User: The target is the plant signal recognition particle 19 kDa protein: MDSGTINIKKWVVIYPVYINSKKTVAEGRRISVSKSCENPNCIEISDCCKHLKLPSAVEIDKAYPRDFMQVGRVRVQLKREDGTLLNPAITSRKHLMQKIAELVPRHPERVKKQEAQKAKKQEPQATTSTSGTSSKSGKGGKKKR
The starting antibody Fv is: VH: DVQLKQSGPGLVQPSQSLSITCTVSGFSLTDYFVHWVRQSPGKGLEWLGVITDQGVEYYNAAFISRLTISKDNSKSQVFFKMNSLQANDTGIYYCGRKSAFTGIDYWGQGTSVTVSS VL: DIQMTQTTSSLSASLGDRVTISCRASQDISNFLNWYQQKPDGTVKLLIYYTNNLASGVPSRFSGSGSGTDYSLTISNLEQEDIATYFCQQSYSDEDTFGGGTKLEIK

The two are predicted to dock like this:
Amino acid sequence: MDSGTINIKKWVVIYPVYINSKKTVAEGRRISVSKSCENPNCIEISDCCKHLKLPSAVEIDKAYPRDFMQVGRVRVQLKREDGTLLNPAITSRKHLMQKIAELVPRHPERVKKQEAQKAKKQEPQATTSTSGTSSKSGKGGKKKR
Amino acid sequence: DVQLKQSGPGLVQPSQSLSITCTVSGFSLTDYFVHWVRQSPGKGLEWLGVITDQGVEYYNAAFISRLTISKDNSKSQVFFKMNSLQANDTGIYYCGRKSAFTGIDYWGQGTSVTVSS
Amino acid sequence: DIQMTQTTSSLSASLGDRVTISCRASQDISNFLNWYQQKPDGTVKLLIYYTNNLASGVPSRFSGSGSGTDYSLTISNLEQEDIATYFCQQSYSDEDTFGGGTKLEIK
């Protein structure tokens, strides 16, 4: 049944490069580097939209037009059919991009990764016996408390 | 420390309104969502609605015609009003705080509500 | 509307046991799955959010796992204070929904 078939072609499009602090404007960034986030992906962007209560769709097989190596984009609905905003606090694509970039660093997977990196830096330089073997993807050296 | 303290009546007559005030401390209502959840013997835990940090309201569709959530940021208060209560609205009503990507990390103490004639 | 199912409504275990509580969603919820503990006195506390992230102050004997539609809460080394009812909750859709709960009792 396709009663949930929604025409998303009118939704705004966000490519990850638009908000990526590691990319230049020439490479595709669309907001200032100081308001951007590091290497966002489409899943993170979509999760931010869910927090903002905005419908979104990940289009993983679509490449950024100016760089086919930058795969994926997210379509986001800002307005209802009658033109009113779904989230009155988010009024434009640029506003959405800035808010997403603010939220991405707070994503649980990023927070977990940052905590693991801090734990590795705070381990004594002497002889964590697993440090060399765990560098590739080892899980034994996870955050200690 | 983060706290949510609830007030409101415990006994309500059928067809009357329920009002609960959730007074928060240790955080700003401009930084967090506040959710409302109830627990009843017949339906378990039931999400009722939310007011966002920006003041946008979302409601469970079953309650949207009779539920209003609002807040006053300067008083650190969130207001819950539900109209036209019936016996099956008896239960415990909670407010709770939520931030981006988390669940409801701090809960109010609950307001026990009995709807009887 | 996403339905959350906890097929086990009650569970008995001994102190020190490892206990696993299951939760199933009616559709893919993309790891937006939280776990709550409700003590017999009615107090509710967040244990796990976003599938496997431990909430502040929660002992490390609690862990979460899963993906898609199937999720689990695991309690290792069961302690007396773990007597409670455990609820899963999805936060993927606009209407957050809870599972029916699993009551954990100590033998």
Where do they meet?

Expert: The modelled site spans helices and loops. The heavy chain reaches target H51, K53, P88 and A89, and heavy-chain F101 nestles among target D47, C48, L103, R106, H107 and P108. The light chain meets target D47, K50, H107, P108 and K112.

All structures here are computer models, and the binding effects are predicted from them, not measured. Numbering runs sequentially along each chain, without an antibody scheme.

User: After light-chain D94→A, how well does this design bind?

Expert: Probably far less well than before. This CDR-L3 aspartate only grazes target K53, yet the alanine design cannot be placed reliably. A negative charge near that lysine may matter even with little direct contact.

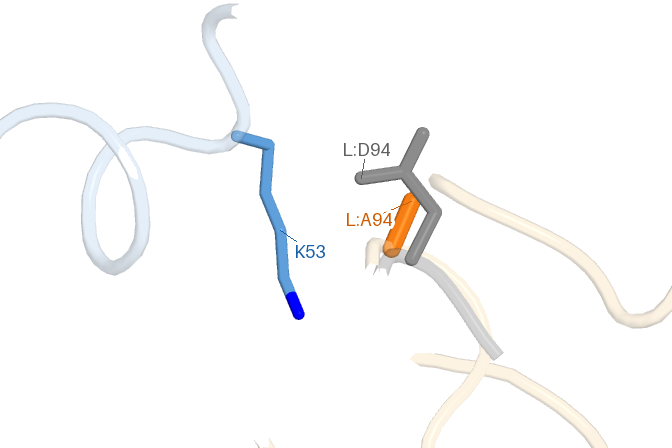
Light-chain D94→A beside target K53, with the old side chain gray, the new one orange and target residues blue. Only one of the repeated predictions is pictured each time, with dashes for its possible hydrogen bonds; the description keeps to bonds found in a majority of the models.

User: Is light-chain N52→D favourable or unfavourable for binding?

Expert: Unfavourable, by prediction. The CDR-L2 asparagine hydrogen-bonds to target K112. Aspartate might seem a natural partner for lysine, but no dependable binding geometry emerges, so the contacts leave this loss unexplained.

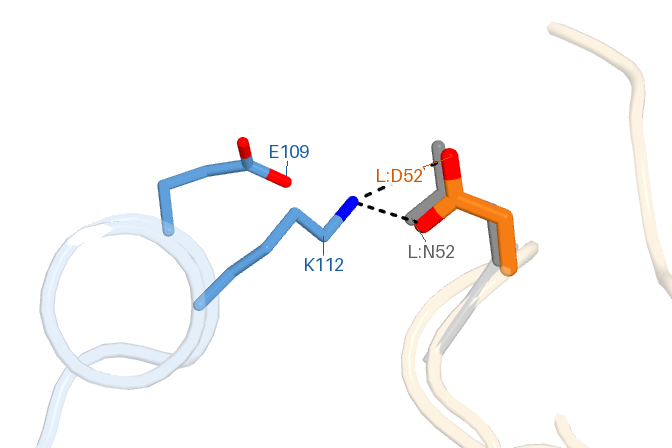
Light-chain N52→D with target E109 and K112.

User: Is light-chain Y50→L predicted to improve on the parent sequence?

Expert: No, it is a large step backward. The CDR-L2 tyrosine hydrogen-bonds to target D47 and rests against H107 and P108. With leucine, the antibody's placement is uncertain, plausibly because leucine supplies neither the hydroxyl nor the flat ring.

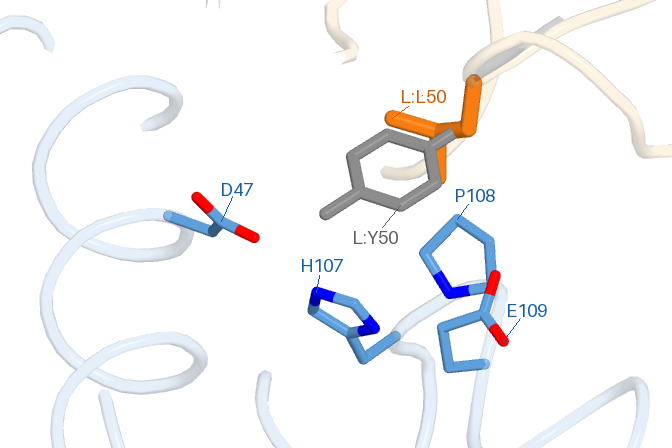
Light-chain Y50→L overlaid on the parent's pose, with target D47, H107, P108 and E109.

User: True or false: heavy-chain V56→Y would cost some binding.

Expert: True, the predicted loss is large. The CDR-H2 valine sits against target P88, and the tyrosine design yields no trustworthy complex. The ring may be too bulky beside this target loop.

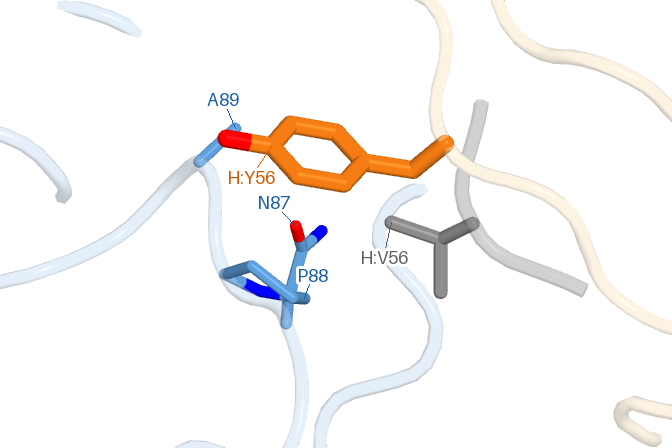
Heavy-chain V56→Y with target N87, P88 and A89.

User: How well does the antibody bind after light-chain Y92→W?

Expert: Probably much less well. The CDR-L3 tyrosine lies against target K50, whereas tryptophan leaves the docking unresolved. Its larger ring system may not fit here.

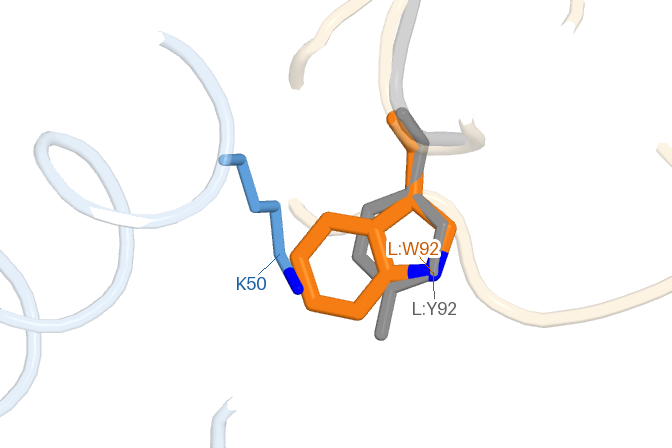
Light-chain Y92→W overlaid on the parent's pose, with target K50.

User: State whether heavy-chain S99→V is favourable or unfavourable.

Expert: It is predicted to be strongly unfavourable. The CDR-H3 serine just brushes target H51, and the valine design has no convincing placement. So faint a contact explains little, though a branched, nonpolar side chain might distort the antibody loop.

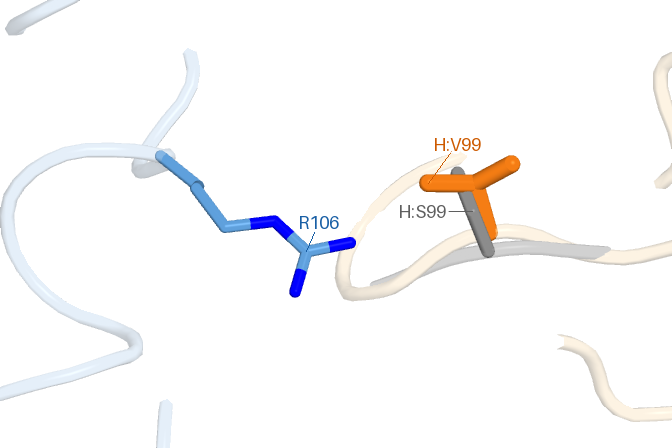
Heavy-chain S99→V overlaid on the parent's pose, with target R106.

User: Is heavy-chain Y58→D expected to be an improvement?

Expert: No, a major setback. The CDR-H2 tyrosine leans on target K53, while aspartate gives no reliable arrangement despite its complementary charge. This suggests that a broad surface against the lysine matters more here than charge.

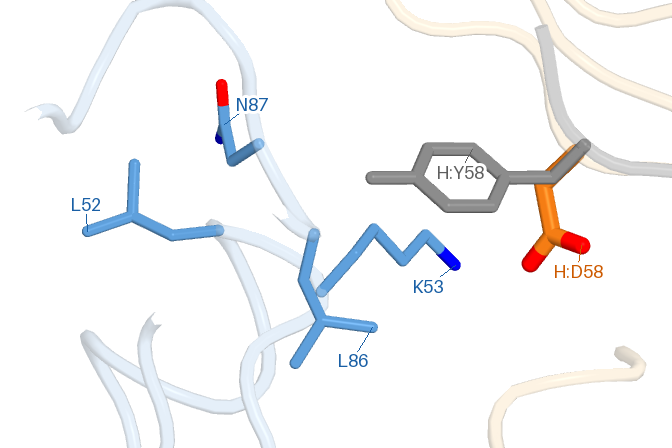
Heavy-chain Y58→D with target L52, K53, L86 and N87.

User: True or false: heavy-chain Y58→F would weaken binding.

Expert: False; it gains predicted binding. Phenylalanine keeps the contact with target K53 and also reaches N87, while the light-chain D94 backbone gains a hydrogen bond to target K53. Shedding the hydroxyl may let the ring settle closer to the target's loops. This mutation joins the parent sequence.

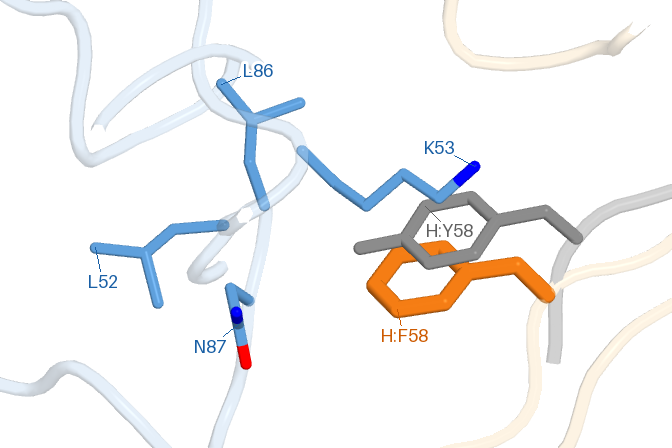
Heavy-chain Y58→F with target L52, K53, L86 and N87.

User: After heavy-chain Q54→D, how well does the design bind?

Expert: Probably about as well as before. Both residues touch target A89 from CDR-H2, and aspartate adds a salt bridge to target K99. The cost of stripping water from the charges may cancel that gain. The parent sequence keeps glutamine.

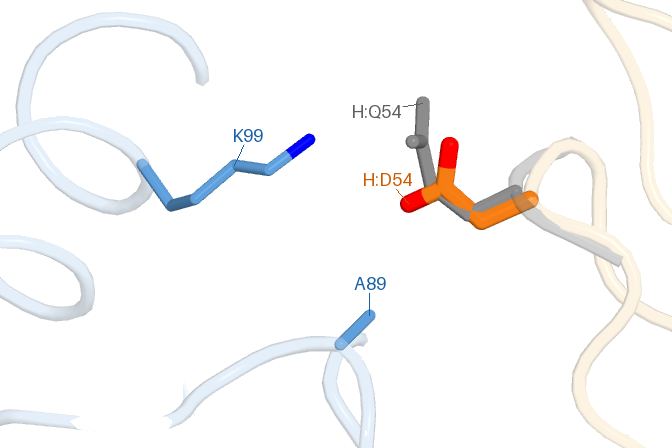
Heavy-chain Q54→D with target A89 and K99.

User: Is heavy-chain Y32→W favourable or unfavourable?

Expert: Unfavourable, as modelled. The CDR-H1 tyrosine has no consistent contact with the target, while tryptophan reaches R145, the target's last residue. That contact does not explain the decline, though touching a probably flexible tail may offer little.

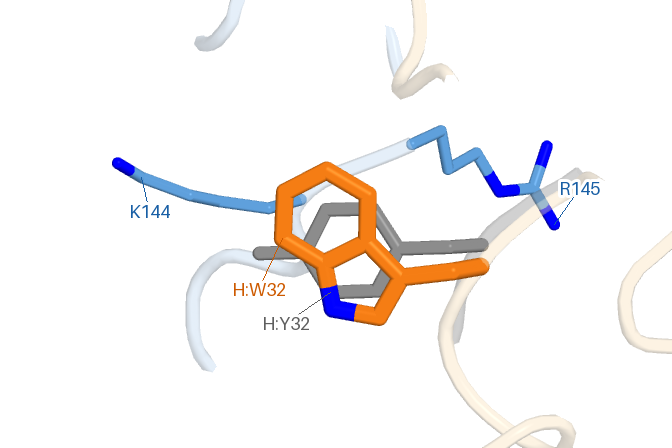
Heavy-chain Y32→W with target K144 and R145.

User: Is heavy-chain F33→Y predicted to beat the parent sequence?

Expert: Yes, it is an improvement. The CDR-H1 phenylalanine already rests on target H51. Tyrosine preserves that contact and adds hydrogen bonds to the histidine's backbone and side chain, so the hydroxyl probably accounts for the gain. This mutation is carried forward too.

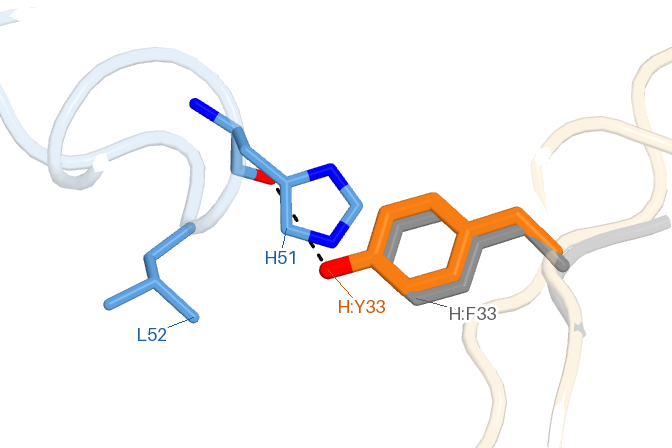
Heavy-chain F33→Y with target H51 and L52.

User: True or false: heavy-chain A100→G would cost some binding.

Expert: True, much of the predicted binding is lost. The CDR-H3 alanine presses against target H51. Glycine instead hydrogen-bonds to it through the backbone, the antibody shifts, and heavy-chain Y33 loses its bond to the histidine's backbone. Alanine's methyl may both fill a small space and steady the loop.

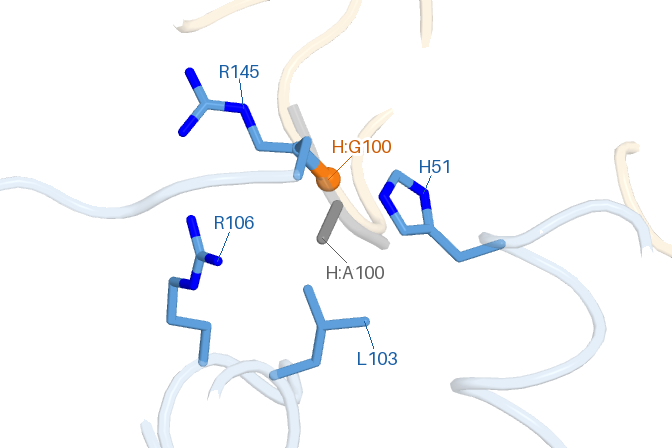
Heavy-chain A100→G with target H51, L103, R106 and R145.

User: How well does the design bind with heavy-chain A100→N?

Expert: Probably less well than the parent sequence. Alanine's packing against target H51 again gives way to a backbone hydrogen bond, and the antibody moves. Light-chain Y49 leaves target P88's distant counterpart across the site, P108, and light-chain Y50 loses its hydrogen bond to target D47. Asparagine may be too large or polar for a space that glycine underfills.

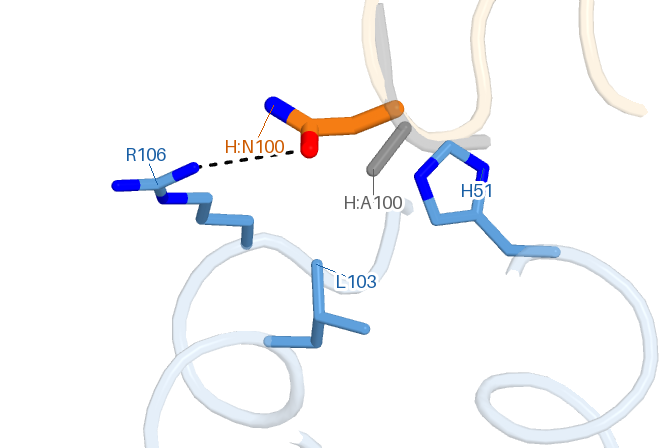
Heavy-chain A100→N with target H51, L103 and R106.

User: State whether heavy-chain Y33→R is favourable or unfavourable.

Expert: The prediction is unfavourable. Arginine still lies against target H51 and bonds to its backbone, but lacks tyrosine's hydrogen bond to the histidine side chain. A rigid ring tipped with a hydroxyl seems to match this spot better than a flexible, charged chain.

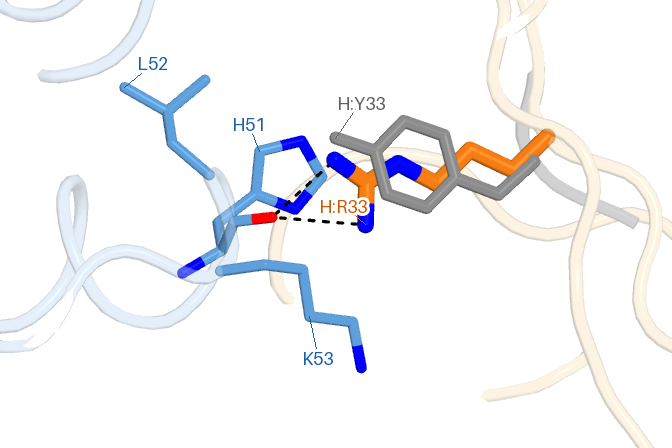
Heavy-chain Y33→R with target H51, L52 and K53.

User: Is light-chain Y92→G expected to improve on the parent sequence?

Expert: Yes, it is a step forward. Glycine gives up nearly all of tyrosine's contact with target K50, but light-chain Y50 now also packs against target D47, and light-chain D96 forms a salt bridge with target K53. Removing bulk may let these neighbours seat better, consistent with tryptophan's poor showing. The parent sequence takes on this mutation.

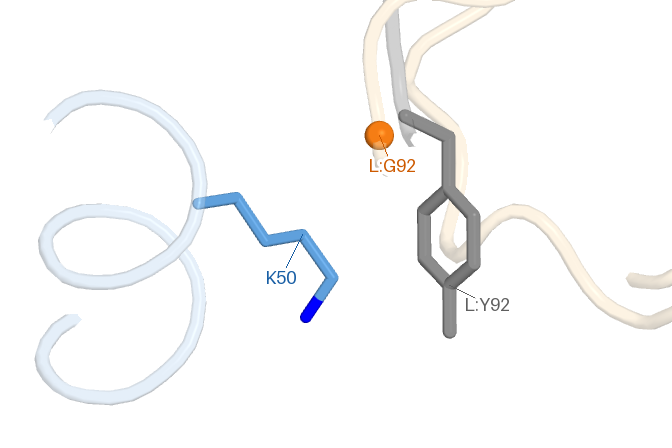
Light-chain Y92→G with target K50.

User: True or false: light-chain G92→S would weaken binding.

Expert: False; predicted binding stays about the same. Serine restores packing against target K50. The backbone hydrogen bond to target K53 passes from light-chain D94 to light-chain S93, with the aspartate now resting against that lysine. Either small residue appears to fit, and the parent sequence keeps glycine.

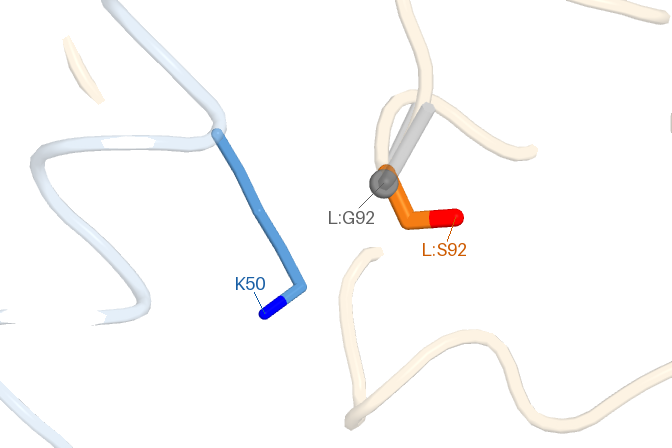
Light-chain G92→S with target K50.

User: Which design is best overall?

Expert: The one carrying heavy-chain F33→Y + heavy-chain Y58→F + light-chain Y92→G. It is predicted to bind far better than the start, and its interface is modelled with confidence.

Its sequence is: VH: DVQLKQSGPGLVQPSQSLSITCTVSGFSLTDYYVHWVRQSPGKGLEWLGVITDQGVEFYNAAFISRLTISKDNSKSQVFFKMNSLQANDTGIYYCGRKSAFTGIDYWGQGTSVTVSS VL: DIQMTQTTSSLSASLGDRVTISCRASQDISNFLNWYQQKPDGTVKLLIYYTNNLASGVPSRFSGSGSGTDYSLTISNLEQEDIATYFCQQSGSDEDTFGGGTKLEIK

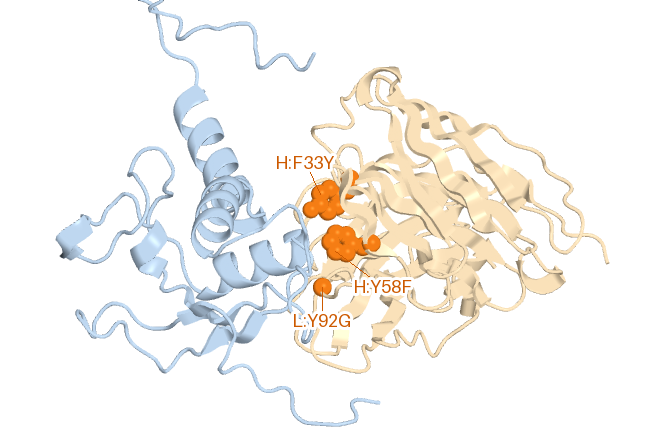
The whole final complex, with the target pale blue, the antibody pale orange and side chains that differ from the start as orange spheres.

User: What does this target want from a binder?

Expert: Around target H51, the predictions favour a hydrogen-bonding tyrosine at heavy-chain 33 and alanine's small methyl at heavy-chain 100. Around target K53, they favour phenylalanine's plain ring at heavy-chain 58 and aspartate at light-chain 94, with light-chain D96 supplying a salt bridge. Light-chain 92, facing target K50, does best when small, as glycine or serine.

They also favour keeping light-chain Y50 against target D47, H107 and P108, the neutral amide of light-chain N52 at target K112, and compact heavy-chain V56 at target P88. Heavy-chain F101 makes broad contact, though no mutation tests it.

The predictions argue against extra bulk at heavy-chain 32 and 56 or light-chain 92, valine at heavy-chain 99, arginine at heavy-chain 33, and glycine or asparagine at heavy-chain 100. They also discourage relying on charge pairing alone: each new aspartate near a target lysine leaves predicted binding similar or worse.